# Substitutions in an antibody Fv directed at a PadR-like regulator

The starting design is an antibody Fv modelled against a mostly helical patch of a PadR-like family transcriptional regulator from Bacillota.

Target: MANSSQLLKGILEGCILKIISRKETYGYELYNSLKLTGFEDLPEGTLYPLLIRLEKNGLLSSVSRNSPFGPKRKYYSLTKLGEEELLEFCASWSKISESVNKVLED

Starting design: VH: QLQLQESGPGLVKPSETLTLTCTVSGGSISSGFPKWVWIRQPPGKGLEWIGHIFGGRTTNYNPSLKSRVTVSVDTSKNQFSLKLNSVAATDTALYYCARLRRSFGGLAFDIWGQGTLVTVSS VL: QSALTQPASVSGSPGQSITISCTGTSSVDFGDPYVSWYQQHPGKAPELMIYKASTRPSGVSDRFSGSKSGNTASLTISGLQAEDEADYYCSSVTEDGETVFGGGTKLTVL

All structures and binding effects described here are computed, not measured. Numbering runs sequentially along each chain and follows no antibody scheme. Binder residues are marked VH or VL, and unmarked residues belong to the target.

VH Lys35 forms a salt bridge with Glu84, to which VH His52 also hydrogen-bonds, and VH Arg102 pairs with Glu85 and Glu88. VH Phe54 lies across Glu84, Leu87 and Glu88, while VH Phe33 meets Ala91. VL Val93 and VL Tyr34 rest against Leu81, the tyrosine also hydrogen-bonding to Glu85 and joining VL Asp29 against Asn57. VL Glu95 lies on the loop residues Gly58 and Thr79, its backbone hydrogen-bonded to that of Lys80 and Leu81.

Each mutant is made from and compared with the reference, the best design so far, which is initially the starting design.

## VH T58N and VL G97R

Relative to the reference, the mutant with VH T58N and VL G97R is predicted to bind worse. Beforehand, VH Thr58 in CDR-H2 only grazes Leu87, and VL Gly97 in CDR-L3 scarcely reaches Lys80, Leu81 and Glu84. The mutant cannot be placed reliably on the target, so its contacts are unknown, and neither substitution is kept.

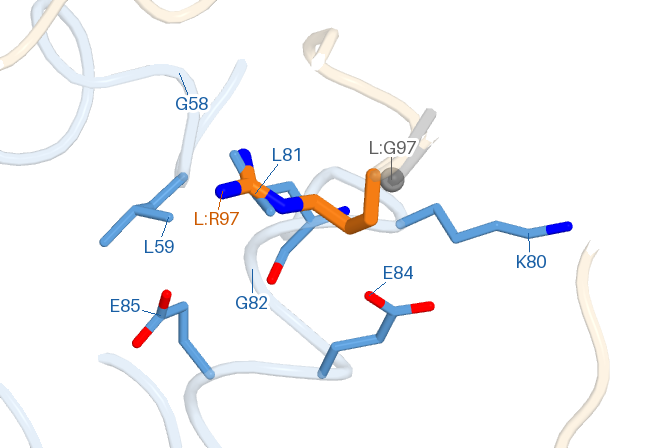
VL G97R is overlaid on the reference pose near Lys80, Leu81 and Glu84, with the old residue gray, the new one orange and the target blue. Each close-up shows one of several predicted models, with close polar atoms joined by dashes; some don't hold up in repeat predictions, and the text doesn't count them.

## VH K35R and VL G97R

In short, VH K35R with VL G97R is expected to weaken binding. VH Lys35 in CDR-H1 pairs with Glu84, but the mutant's placement is too uncertain to show whether arginine does the same. Both double mutants share VL G97R, which suggests that arginine is too bulky there, although neither isolates it. The starting design remains the reference.

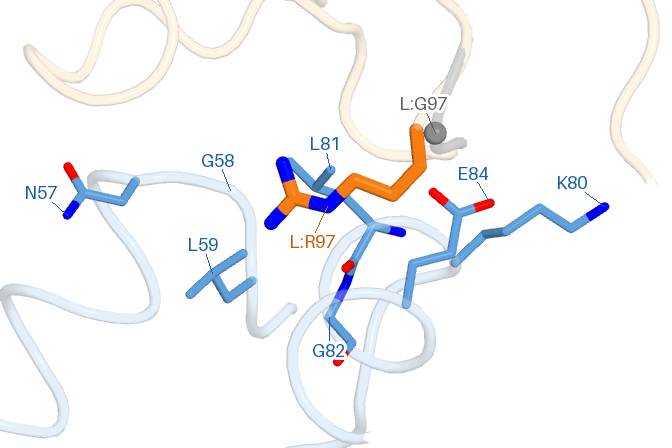
VL G97R is superimposed on the reference pose beside Gly58, Lys80, Leu81 and Glu84.

## VL D29V

VL D29V leaves the predicted hold on the target tighter than that of the reference. Aspartate at this CDR-L1 position contacts only Asn57, whereas valine also reaches Gly58 and Leu81. A branched nonpolar side chain plausibly suits this uncharged patch better than a carboxylate, which is costly to withdraw from water. This mutant becomes the reference.

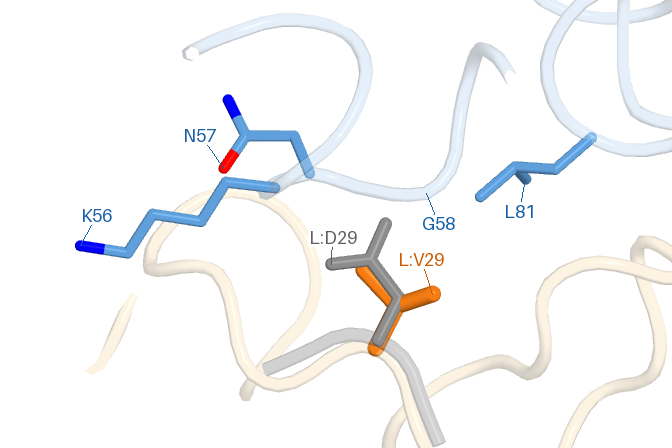
VL D29V is shown with Lys56, Asn57, Gly58 and Leu81.

## VL G97Y

With VL G97Y, the modelled complex seems more loosely bound. Tyrosine presses against Leu81 and Glu84, which glycine hardly reaches. However, VH Lys35 loses its salt bridge to Glu84, VH Phe54 comes away from the same residue, and VL Tyr34 stops packing against Glu85. The large ring appears to gain its contacts by displacing its neighbours, so glycine stays.

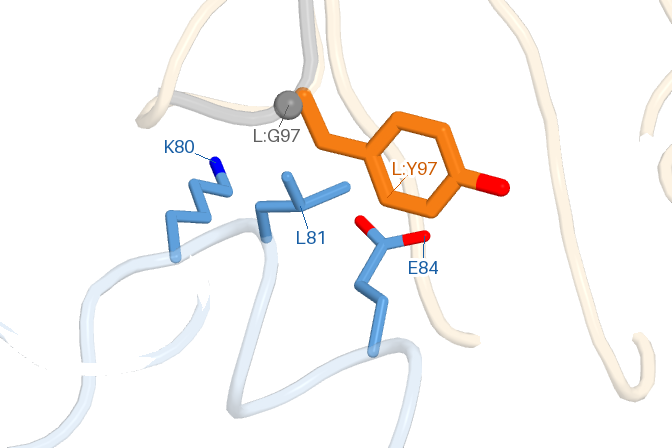
VL G97Y is shown with Lys80, Leu81 and Glu84.

## VH F33I

The computed verdict on VH F33I is essentially unchanged binding. In the current reference, this CDR-H1 phenylalanine touches Leu87, Glu88 and Ala91. Isoleucine retains Glu88 and Ala91, suggesting that a nonaromatic hydrophobic side chain is enough here. The substitution is not carried forward.

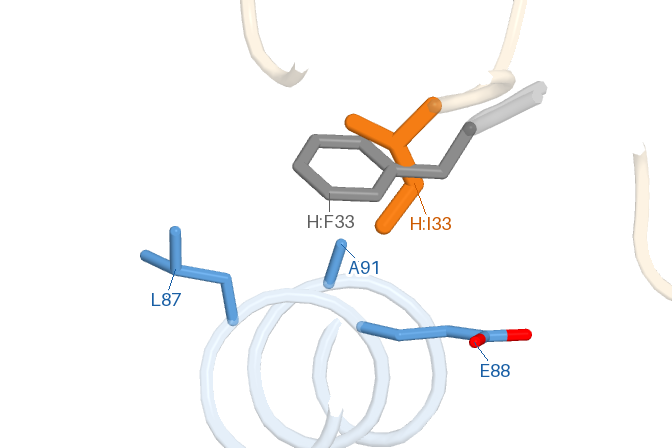
VH F33I appears beside Leu87, Glu88 and Ala91.

## VL G97A

Compared with the reference, VL G97A is predicted to bind better. Alanine turns the marginal approach of glycine into packing against Lys80, Leu81 and Glu84. Its methyl group seems to fill a small gap without the disruption seen with tyrosine. The reference now carries VL D29V and VL G97A.

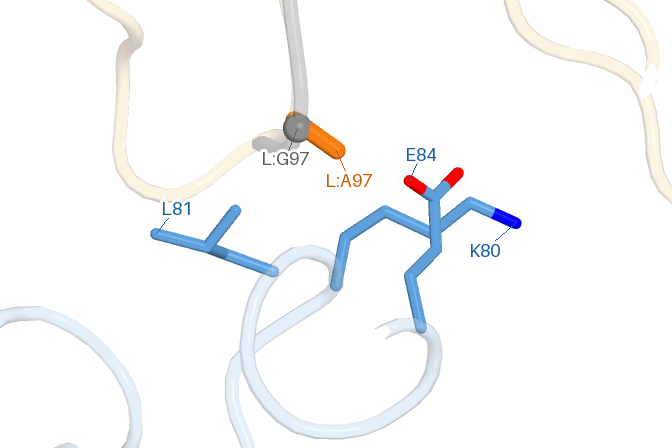
VL G97A appears beside Lys80, Leu81 and Glu84.

## VL E95L

VL E95L leaves the predicted grip on the target much as it was. Like glutamate, leucine at this CDR-L3 position lies on Gly58 and Thr79 and makes backbone hydrogen bonds with Lys80 and Leu81. Those bonds need no particular side chain, which may explain the tolerance. The reference is unchanged.

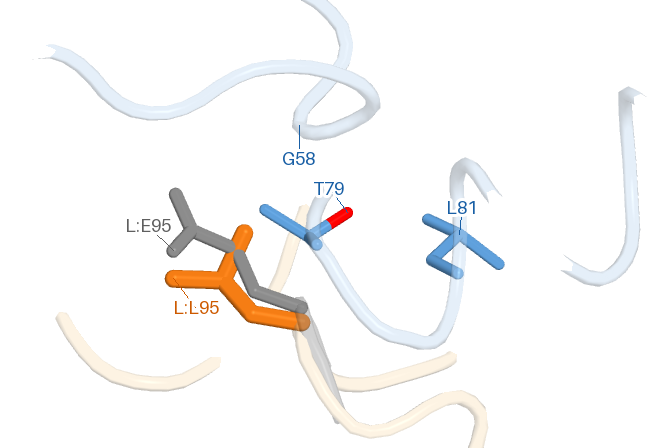
VL E95L is drawn with Gly58, Thr79 and Leu81.

## VL Y34H and VL E95R

With VL Y34H and VL E95R together, the modelled complex seems more tightly bound. In CDR-L1, VL His34 stays against Leu81 but trades the tyrosine's hydrogen bond to Glu85 for one to the backbone of Asn57. VL Arg95 preserves the packing and backbone bonds of glutamate. The shorter ring may find better bonding geometry, or the charge reversal may suit a site rich in glutamates, but neither effect is isolated. Both substitutions enter the reference.

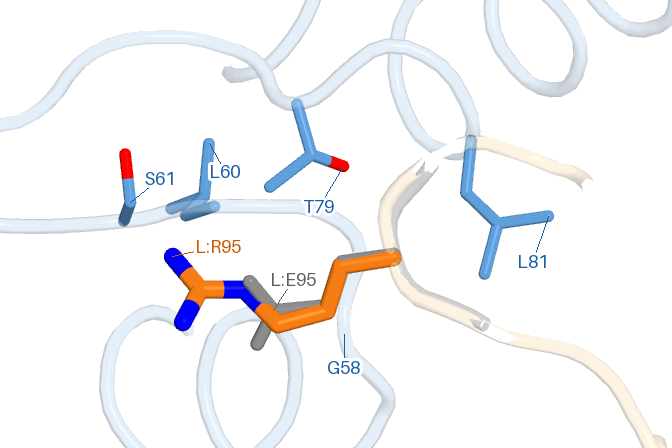
VL E95R is drawn with Gly58, Leu60, Ser61, Thr79 and Leu81.

## VH T58E and VL D96W

The prediction for VH T58E with VL D96W is reduced binding. VH Thr58 rests on Leu87 in this reference, and glutamate does likewise. In CDR-L3, VL Trp96 remains as marginal to Lys80 and Leu81 as aspartate is, while neighbouring VL Arg95 loses its contact with Gly58. Either a disturbed loop or added negative charge near the acidic helix could be responsible. Neither substitution is retained.

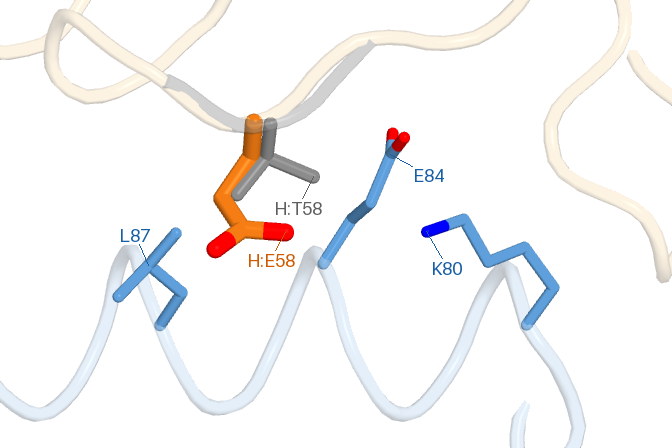
VH T58E is shown with Lys80, Glu84 and Leu87.

## VL G31S

In brief, VL G31S is expected to make no real difference to binding. Glycine at this CDR-L1 position only brushes Asn57, whereas serine sits against it and forms a hydrogen bond. The new bond may merely replace those that both partners otherwise make with water. The reference keeps glycine.

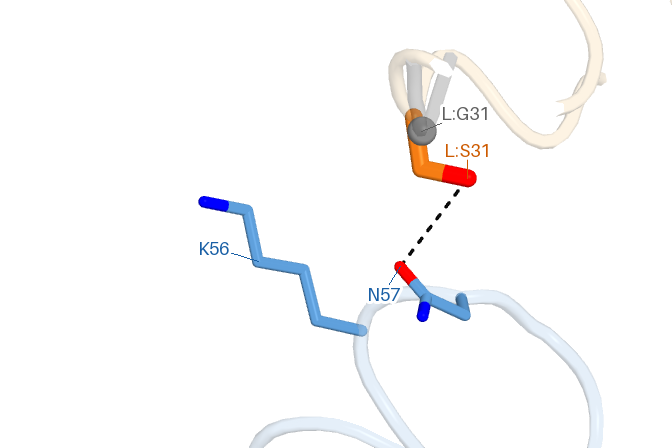
VL G31S is shown with Lys56 and Asn57.

## VH F54N

Relative to the reference, VH F54N is predicted to bind about the same. The CDR-H2 phenylalanine spans Glu84, Leu87 and Glu88. Asparagine contacts only Glu84 but hydrogen-bonds to it, and elsewhere VL Pro33 comes against Asn57. These gains may offset the lost aromatic surface. Phenylalanine is retained.

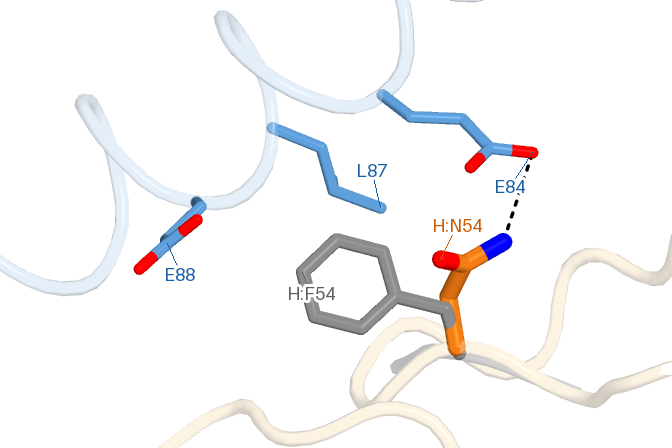
VH F54N appears beside Glu84, Leu87 and Glu88.

## VL T94D

VL T94D leaves the predicted hold on the target far looser. Threonine and aspartate both make only glancing contact with Leu81, so the contacts do not explain the loss. One possibility is that threonine supports the shape of CDR-L3, next to the backbone bonds of VL Arg95, in a way that a charged residue cannot. The reference stands.

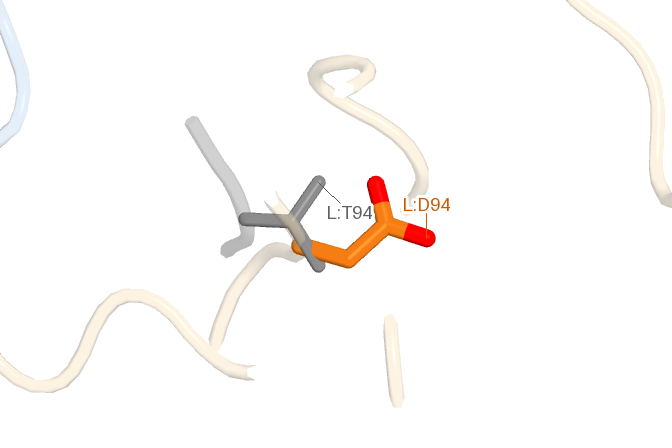
VL T94D is shown with no target residue near enough to be drawn.

## VL R95K

With VL R95K, the modelled complex seems about as tightly bound. Lysine keeps the contacts with Gly58 and Thr79 and the backbone bonds to Lys80 and Leu81. Glutamate, leucine, arginine and lysine all give this arrangement, consistent with a role that depends mainly on the main chain. Arginine stays in the reference.

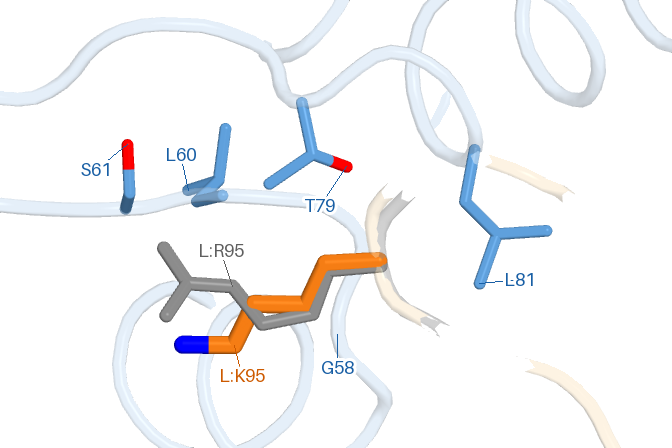
VL R95K is drawn with Gly58, Leu60, Ser61, Thr79 and Leu81.

## VL T94R and VL A97L

The computed verdict on VL T94R with VL A97L is greatly reduced binding. VL Arg94, like threonine, hardly meets Leu81, and VL Leu97 touches Lys80, Leu81 and Glu84 as alanine does. Around them, VH His52 loses its hydrogen bond to Glu84 and VH Asn60 leaves Lys80, while VL Val29 exchanges Asn57 for Leu81 and VL Pro33 gains Asn57. Leucine may overfill the gap and arginine may unsettle the loop, but their shares cannot be separated. Both are set aside.

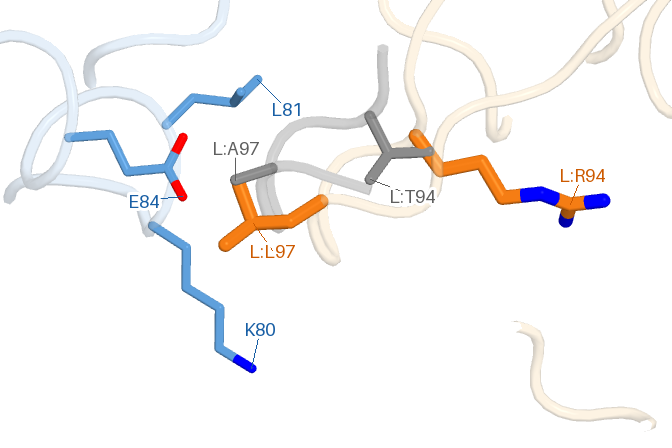
VL A97L and VL T94R are shown with Lys80, Leu81 and Glu84.

## VH T58R

In short, VH T58R is expected to leave binding about unchanged. Arginine keeps the threonine's contact with Leu87, reaches Glu84 and forms a salt bridge with Glu83. Elsewhere, VL Pro33 gains Asn57 and VH Asn60 loses Lys80. That loss, or the cost of ordering a long side chain, may cancel the benefit of the salt bridge. Threonine is retained.

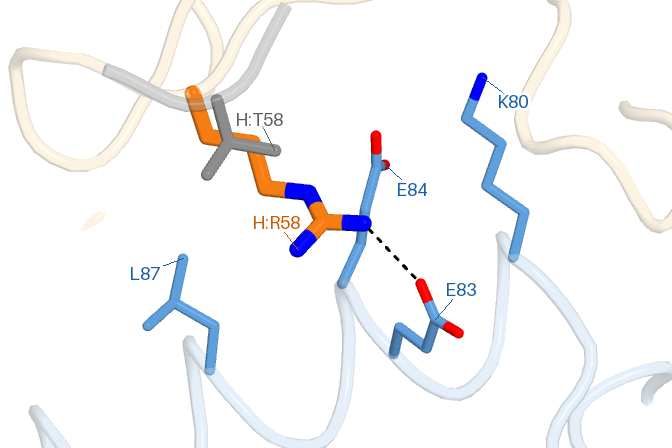
VH T58R appears beside Lys80, Glu83, Glu84 and Leu87.

## VL D29V, Y34H, E95R and G97A combined

The highest-ranked design carries these four VL substitutions with an unaltered VH. It is predicted to bind far better than the starting design, and its interface is modelled with confidence.

Final design: VH: QLQLQESGPGLVKPSETLTLTCTVSGGSISSGFPKWVWIRQPPGKGLEWIGHIFGGRTTNYNPSLKSRVTVSVDTSKNQFSLKLNSVAATDTALYYCARLRRSFGGLAFDIWGQGTLVTVSS VL: QSALTQPASVSGSPGQSITISCTGTSSVVFGDPHVSWYQQHPGKAPELMIYKASTRPSGVSDRFSGSKSGNTASLTISGLQAEDEADYYCSSVTRDAETVFGGGTKLTVL

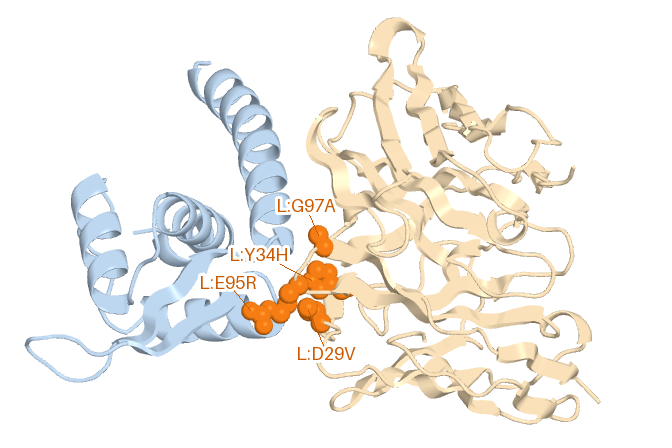
The whole complex is shown with the target pale blue, the binder pale orange and the side chains that differ from the start as orange spheres.

The predictions favor a binder that meets the acidic helix with complementary polar groups: VH Lys35 and VH His52 at Glu84, and VH Arg102 at Glu85 and Glu88. Around Asn57, Gly58 and Leu81, they favor compact nonpolar side chains, namely VL Val29, VL Val93 and VL Ala97. VL His34, bonded to the Asn57 backbone, is favored jointly with VL Arg95, whose main chain anchors CDR-L3 to Lys80 and Leu81. Lysine serves about as well at VL 95.

VH 33, VH 54, VH 58 and VL 31 accept some alternatives, but an added hydrogen bond or salt bridge at the latter three brings no predicted gain. The changes to avoid are side chains much larger than alanine at VL 97, charged replacements for VL Thr94, particularly aspartate, and any new contact that comes at the expense of the bonds to Glu84.